User: A methionine sits amid the helical face of this site on the target, a lysozyme inhibitor LprI-like N-terminal domain-containing protein from Burkholderiaceae.

The target sequence, possibly a single domain: MRASIPYTVAALVLTAHPAFAAQLDCANATDQATLTQCANNSLKASDAKLNQTFRALQAKVSKPGKDKLQKAQRAWIAWRDAQCNFNASGSSDGSIHGMVLASCLDDLTKAQTKLLDSQLHCQEGDTACGGQ

The starting design, a 93-residue minibinder: MTPLQREAYELALEGYREEAPKDEEARRNYEVFFSVHPRMKNPFFRRALLFQFLEFALRAARGELSEKEKRRALKELNQILRADGFKPRFRLN

Co-folded model of the target and the binder:
Amino acid sequence: MRASIPYTVAALVLTAHPAFAAQLDCANATDQATLTQCANNSLKASDAKLNQTFRALQAKVSKPGKDKLQKAQRAWIAWRDAQCNFNASGSSDGSIHGMVLASCLDDLTKAQTKLLDSQLHCQEGDTACGGQ
Amino acid sequence: MTPLQREAYELALEGYREEAPKDEEARRNYEVFFSVHPRMKNPFFRRALLFQFLEFALRAARGELSEKEKRRALKELNQILRADGFKPRFRLN
């Protein structure tokens, strides 16, 4: 198979495993280990945003609302972790497992943040909003 | 796509043109890749599929992979497909 793939482009793919050279350049990450770290960092950012949104909502709601909100959030965390461990179980023997788990957690965490954020921006008297 | 991702995608197109006429297994696996990759939703899985498939396809074309290594690589590629909700269609024949 003579010169099927140009040397420069093939060298780019094969030598551009940036795990040994990279400070987490997620825009240009090419290898699974770096992409898994990027997914974990995205999850860390989503967790931080969720915690910020939760604290803001907690400060907005009534004292009985705070107790209900905290109970709901603890149940949600337990559910999220169990759901993503189930979703990732099909890859438990593969190198992709960490990325699947982190991506599942990240997606669910972003969705929950949107839900809590909608509660933050509830108008007074909106019966779809809790703890007011 | 980033310039690097675009270049990798163009390499996959070149690899397809080179390998498909002479290797039916390669042709089929390239066709799976081109069918699925533009439909993937998760950006990390989409990038992983692109670069891992390209690495697999280039090494396979160079005769650098044993049958066992090919099976392992295809299993991992299929796990990426499943992670984004696609059927695991990569295979050896």
């Amino acid at each position: 198979m003579r010169a099927s793939i140009p040397y420069t482009v093939a060298a780019l793919v094969l030598t551009a495993h940036p795990a040994f050279a990279a400070q987490l350049d997620c825009a240009n990450a090419t290898d699974q280990a770096t992409l898994t770290q990027c997914a974990n960092n995205s999850l860390k950012a989503s967790d931080a945003k969720l915690n910020q949104t939760f604290r803001a909502l907690q400060a907005k709601v009534s004292k009985p609302g705070k107790d209900k909100l905290q109970k709901a959030q603890r149940a949600w965390i337990a559910w999220r972790d169990a759901q993503c461990n189930f979703n990732a179980s099909g890859s438990s023997d593969g190198s992709i497992h960490g990325m699947v788990l982190a991506s599942c957690l990240d997606d669910l965490t972003k969705a929950q943040t949107k839900l809590l954020d909608s509660q933050l921006h509830c108008q007074e008297g909106d019966t779809a909003c809790g703890g007011q | 796509m980033t310039p690097l991702q675009r270049e990798a995608y163009e390499l996959a197109l070149e690899g397809y043109r080179e390998e498909a006429p002479k290797d039916e297994e390669a042709r089929r696996n390239y066709e799976v890749f081109f069918s699925v990759h533009p439909r993937m939703k998760n950006p990390f899985f989409r990038r992983a599929l692109l670069f891992q498939f390209l690495e697999f396809a280039l090494r396979a074309a160079r005769g650098e992979l044993s049958e066992k290594e090919k099976r392992r690589a295809l299993k991992e590629l299929n796990q990426i497909l499943r992670a984004d909700g696609f059927k695991p269609r990569f295979r050896l024949n």

How do they meet?

Advisor: Binder helix 3 lies against that methionine, Met99, and nearby Gln32 and Leu35 of the target, while helices 1 and 4 reach target loops. Nothing here is measured in a lab: the structures are predicted, and each effect is judged from the computed interface. Every mutant is compared with the reference, the best design so far.

User: What does R47M do in binder helix 3?

Advisor: It is predicted to boost binding and becomes the reference. Binder Arg47 hydrogen-bonds to the target's Cys26 backbone and rests against Leu35. Methionine gives up that bond, keeps Leu35 and adds target Ala29, so an uncharged side chain may suit this spot better. Binder Leu11 and Leu58 lose contacts near the target's N-terminus.

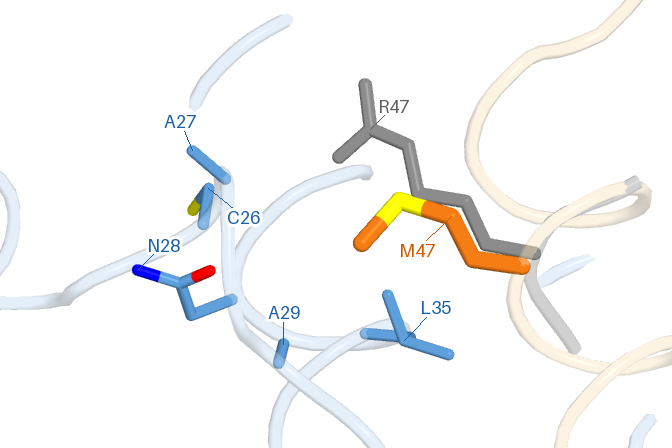
R47M, with the old side chain gray, the new one orange, and target Cys26, Ala29, Leu35 and neighbors blue. These views use one predicted model apiece and draw its polar contacts as dashes; some don't hold up in repeat predictions, and the text doesn't count them.

User: And F45L+Q52F, in the same helix?

Advisor: The pair ranks better and is carried forward. Binder Gln52 touches only target Gln32, with a hydrogen bond, whereas Phe52 spreads across Asp31, Gln32, Leu35 and Met99. Binder Leu45 keeps target Met99 and Ser103 but drops Val100. Elsewhere, binder Asn42 gains a hydrogen bond to target Asp107, and polar links to target Asp93 disappear. The ring's nonpolar coverage plausibly helps, though this mutant cannot separate the two substitutions.

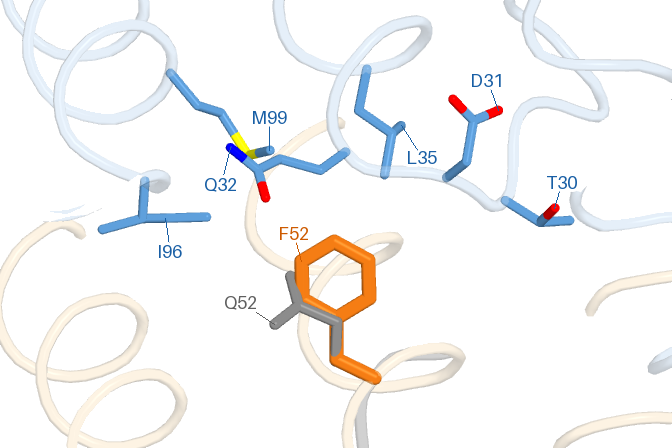
Q52F, with the old binder laid onto the new pose, beside target Asp31, Gln32, Leu35 and Met99.

User: How does Q5K fare in helix 1?

Advisor: Predicted affinity is far lower. Binder Gln5 hydrogen-bonds to the backbone of target Ala27, which lysine only grazes. The amide may be pinning helix 1 to that loop.

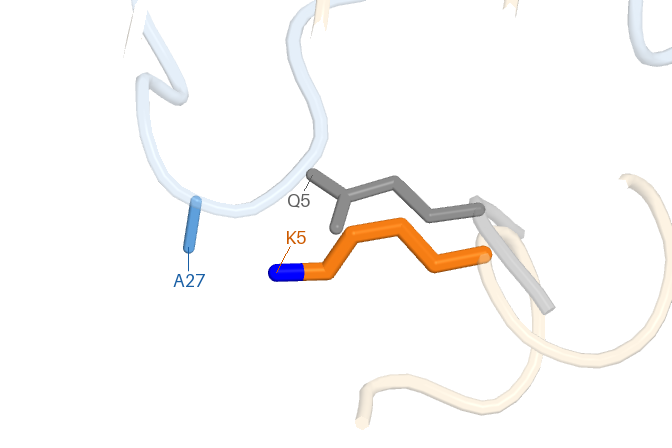
Q5K beside target Ala27.

User: What about F51L+F52W in helix 3?

Advisor: The calculation strongly disfavors it. Binder Leu51 keeps target Thr30 and exchanges Val13 for Asp31. Binder Trp52 keeps target Gln32, reaches Ile96 and hydrogen-bonds to Ser95, but leaves Asp31, Leu35 and Met99. The binder shifts, and its Ala48 also loses target Met99. The larger ring may not fit where phenylalanine does, although Leu51 could share the blame.

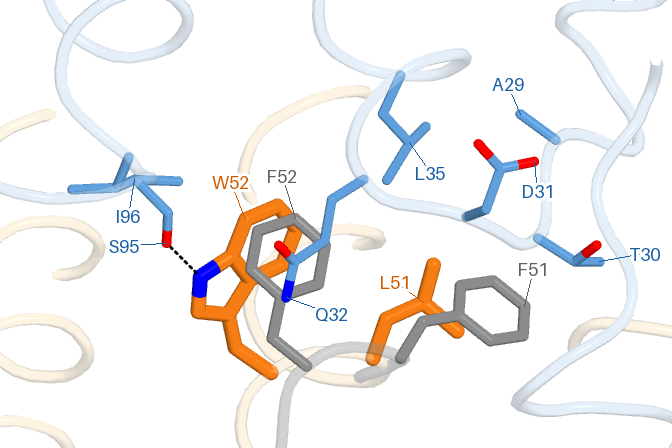
F51L+F52W near target Thr30, Asp31, Gln32, Ser95 and Ile96.

User: What happens with M47R+F52Q?

Advisor: This mutant ranks far worse. Both positions regain their starting residues and their hydrogen bonds, to the target's Cys26 backbone and Gln32. The binder moves, with position 47 losing target Ala29 and position 52 losing Asp31, Leu35 and Met99. The bonds apparently do not repay the lost packing.

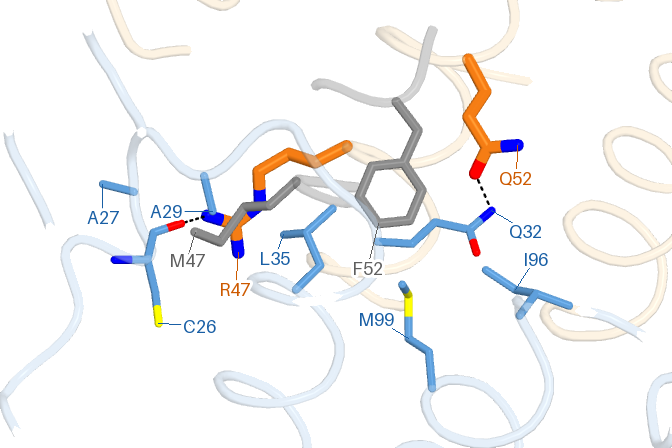
M47R+F52Q with target Cys26, Ala29, Gln32, Leu35 and Met99.

User: And M47R+F52K?

Advisor: It underperforms in silico by a wide margin. Binder Arg47 again trades target Ala29 for a bond to the Cys26 backbone. Binder Lys52 hydrogen-bonds to target Gln32 and touches nothing else, suggesting that a flexible, charged chain is a poor stand-in for the ring.

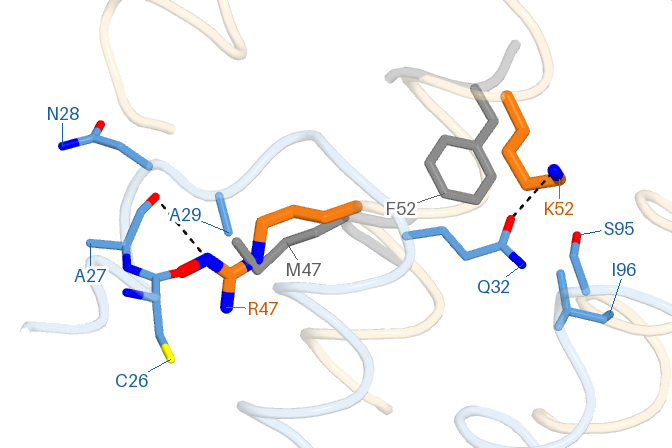
M47R+F52K near target Cys26, Ala29 and Gln32.

User: What does E55Y do, further along helix 3?

Advisor: It is predicted to diminish binding sharply. Binder Glu55 has no consistent target contact, and the mutant cannot be placed reliably, so contacts do not explain the result.

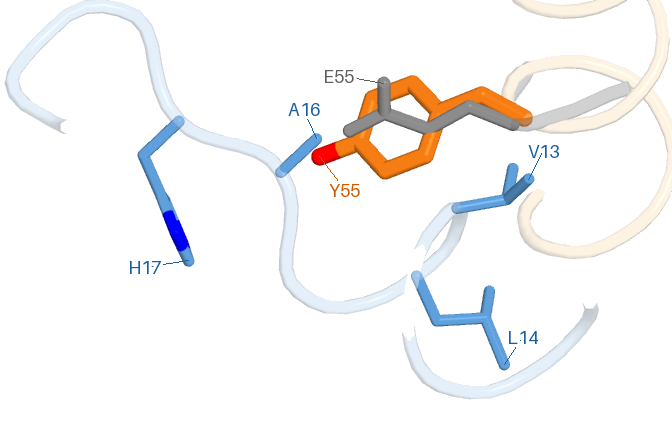
E55Y with target Val13, Leu14, Ala16 and His17.

User: How about L45D+F51I?

Advisor: Predicted affinity is much lower, and no dependable binding arrangement emerges. In the reference, binder Leu45 lies on target Met99 and Ser103, and binder Phe51 on target Val13 and Thr30. Burying a carboxylate against methionine is probably costly, but losing the ring at 51 may also matter.

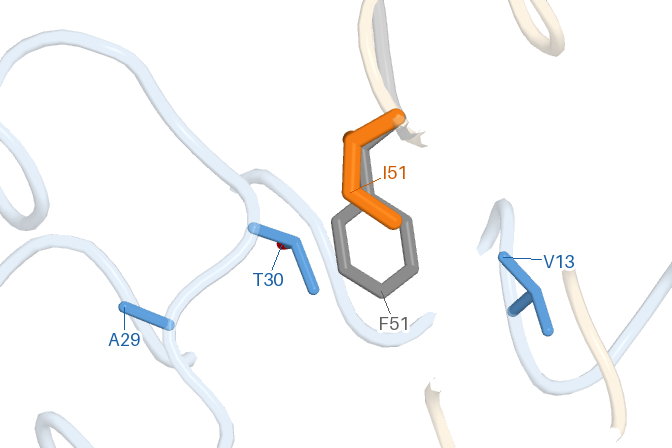
F51I, with the mutant laid onto the earlier design's pose, near target Val13, Ala29 and Thr30.

User: What does F52K do alone?

Advisor: It ranks worse. Binder Lys52 hydrogen-bonds to target Gln32 but abandons Asp31, Leu35 and Met99, which supports a role for phenylalanine's broad packing. The drop is smaller than with M47R+F52K, implying that binder Arg47 carries its own cost.

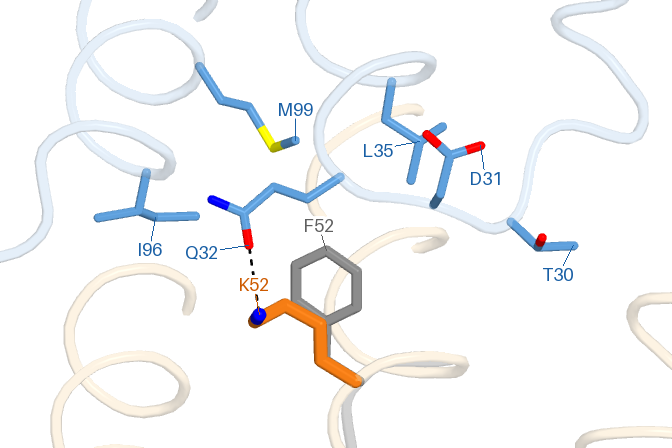
F52K among target Asp31, Gln32, Leu35 and Met99.

User: And F44I+M47Q, both in helix 3?

Advisor: This pair outperforms the reference in silico and replaces it. Binder Gln47 stays against target Leu35 while hydrogen-bonding to the backbone of Cys26, Ala27 and Ala29. A neutral amide can both donate and accept, which suits an exposed loop backbone. Binder Ile44 retains target Cys38 and Ala39 and swaps Ser42 for Leu35. Either substitution, or both, could supply the gain.

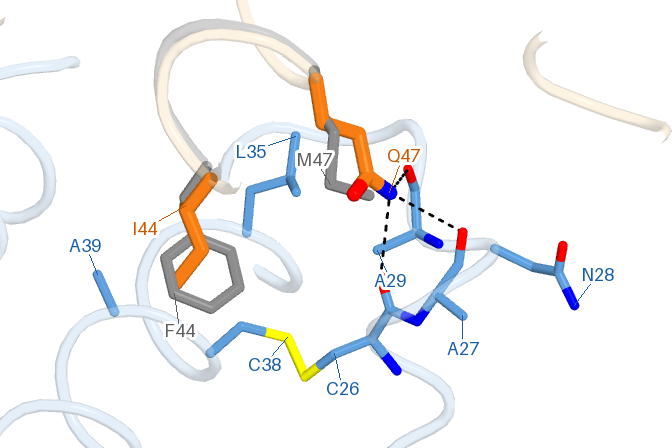
F44I+M47Q with target Cys26, Ala27, Ala29, Leu35, Cys38 and Ala39.

User: What about I44L+Q47R at those same positions?

Advisor: It is heavily disfavored by the calculation. The binder repositions, and its Arg47 merely brushes target Cys26, Ala27 and Leu35, without glutamine's backbone bonds. Binder Leu44 exchanges target Leu35 for Met99. Releasing the loop is a likely cause, though both substitutions also loosen the hold on Leu35.

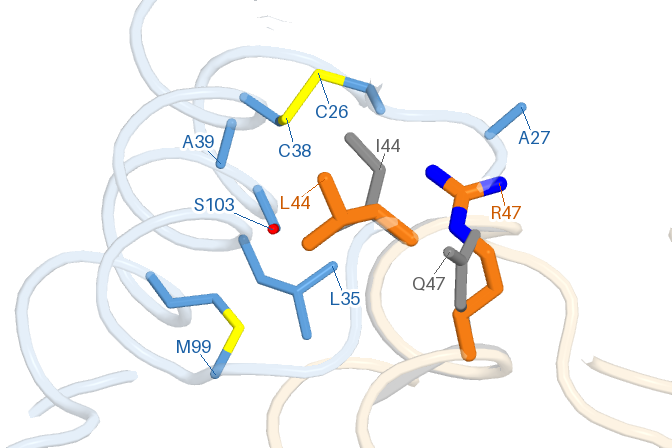
I44L+Q47R, with the old binder laid onto the new pose, near target Cys26, Ala27, Leu35 and Met99.

User: How does T2Y+Q79Y fare, in the N-terminal loop and helix 4?

Advisor: Its predicted affinity is lower. Binder Tyr2 keeps target Ala27 but loses threonine's hydrogen bond to Asn28. Binder Gln79 touches only target Ser91, while Tyr79 adds Gly90, Ile96, Val100 and a backbone bond to Ala88. The lost bond may outweigh these additions, or tyrosine may sit poorly despite them.

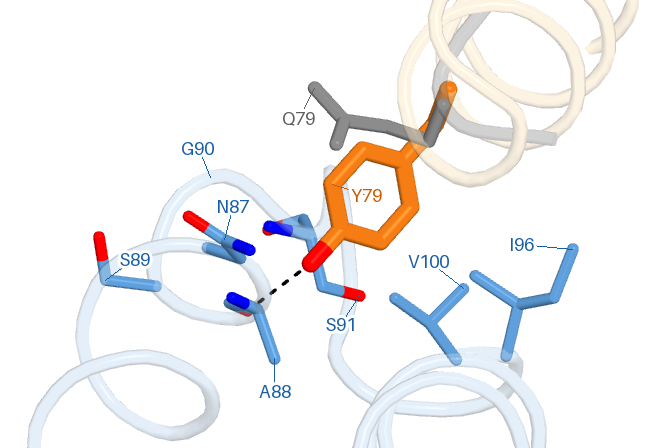
Q79Y beside target Ala88, Gly90, Ser91, Ile96 and Val100.

User: What happens with N42S+F52V?

Advisor: It ranks much worse. Binder Asn42, in the loop before helix 3, hydrogen-bonds to target Asp107, whereas the shorter serine finds no lasting partner. Binder Val52 retains only target Gln32, and the pose changes. Both replacements seem too short to span their gaps.

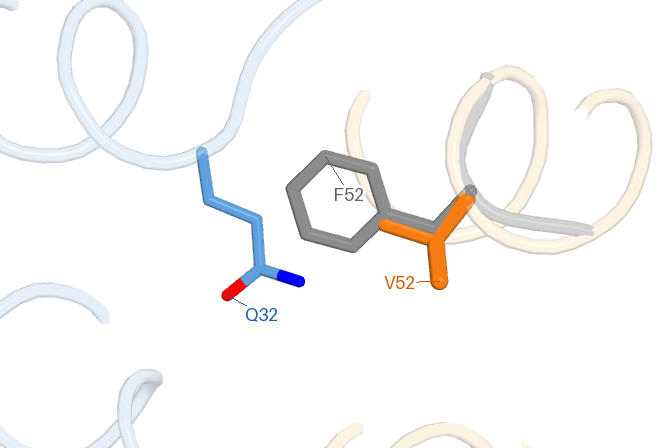
F52V, with the old binder laid onto the new pose, beside target Gln32.

User: And Q47W+I80Y, in helices 3 and 4?

Advisor: Together they are predicted to diminish binding greatly. Binder Trp47 lies on target Ala27 and Asn28, leaves Leu35 and keeps only the Ala29 backbone bond. Binder Tyr80 adds target Met99 to isoleucine's Ile96 contact, but the binder shifts and its Ala48 and Phe52 both lose Met99. The added bulk may pry the central helix away.

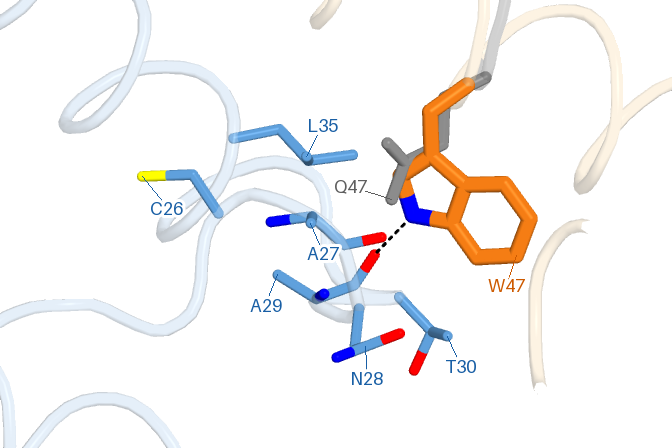
Q47W near target Cys26, Ala27, Asn28, Ala29 and Leu35.

User: What does N42Y do?

Advisor: It underperforms in silico. Binder Tyr42 rests against target Ser103 and Asp107 but lacks asparagine's hydrogen bond, and the binder settles differently. Although binder Asp84 moves away from the like-charged target Asp107, the compact hydrogen-bond donor appears to be worth more.

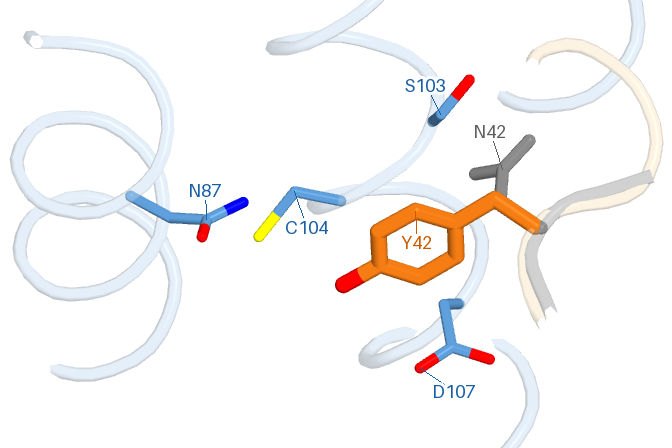
N42Y, with the old binder laid onto the new pose, near target Ser103 and Asp107.

User: How about D23S+A48L, in a loop and helix 3?

Advisor: The calculation disfavors it strongly. Binder position 23 has no stable target contact with either residue. Binder Ala48 touches target Met99, and leucine extends to Gln32 and Leu35, while binder Phe52 loses target Asp31 and Leu35. Leucine probably crowds the neighboring ring, though an effect of D23S cannot be excluded.

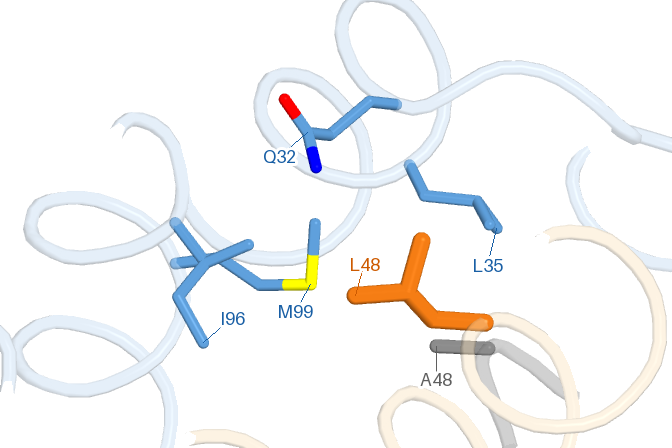
A48L among target Gln32, Leu35, Ile96 and Met99.

User: And A61R+Q79E, in helices 3 and 4?

Advisor: This mutant ranks worse. Binder position 61 makes no persistent target contact before or after. Binder Glu79 keeps target Ser91 and adds Gly90, while target Met99 loses binder Phe52 and gains binder Ile80. That exchange or the new charges might hurt, but the contacts give no clear cause.

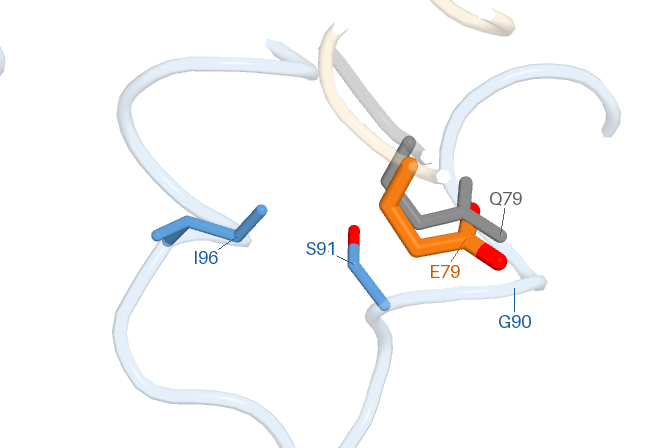
Q79E beside target Gly90, Ser91 and Ile96.

User: Which design is best overall?

Advisor: The one carrying F44I+F45L+R47Q+Q52F relative to the start. It ranks far better than the starting design, and its interface is predicted with confidence.

Its sequence: MTPLQREAYELALEGYREEAPKDEEARRNYEVFFSVHPRMKNPILRQALLFFFLEFALRAARGELSEKEKRRALKELNQILRADGFKPRFRLN

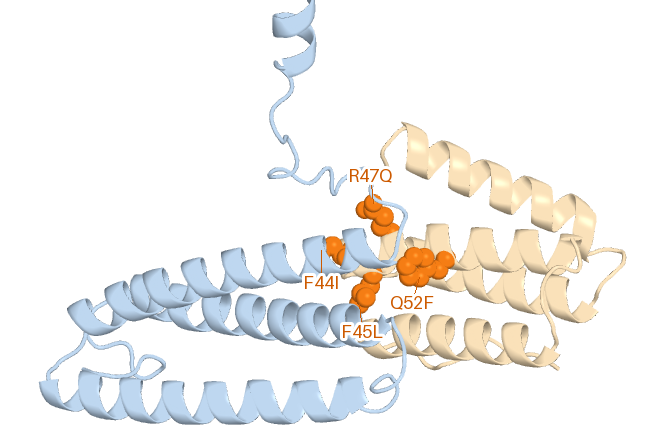
The final complex, with the target pale blue, the binder pale orange and side chains that differ from the start as orange spheres.

User: What does this target want from a binder?

Advisor: The predictions favor a helix that fits nonpolar side chains closely around target Leu35 and Met99. On the binder, that means phenylalanine at 52, a small alanine at 48 to leave it room, and aliphatic Ile44 and Leu45, with Phe51 covering target Thr30. Apart from position 52, the evidence for these comes from paired substitutions.

Around that core, they favor neutral amides: binder Gln47 and Gln5 for the target backbone from Cys26 to Ala29, and binder Asn42 for target Asp107. They argue against arginine at 47, lysine at 5, tyrosine at 42 or 55, and polar or short residues at 52. Aspartate at 45 and extra bulk at 47, 48 or 52 also appear only in disfavored mutants, even where the larger side chain reaches new target residues.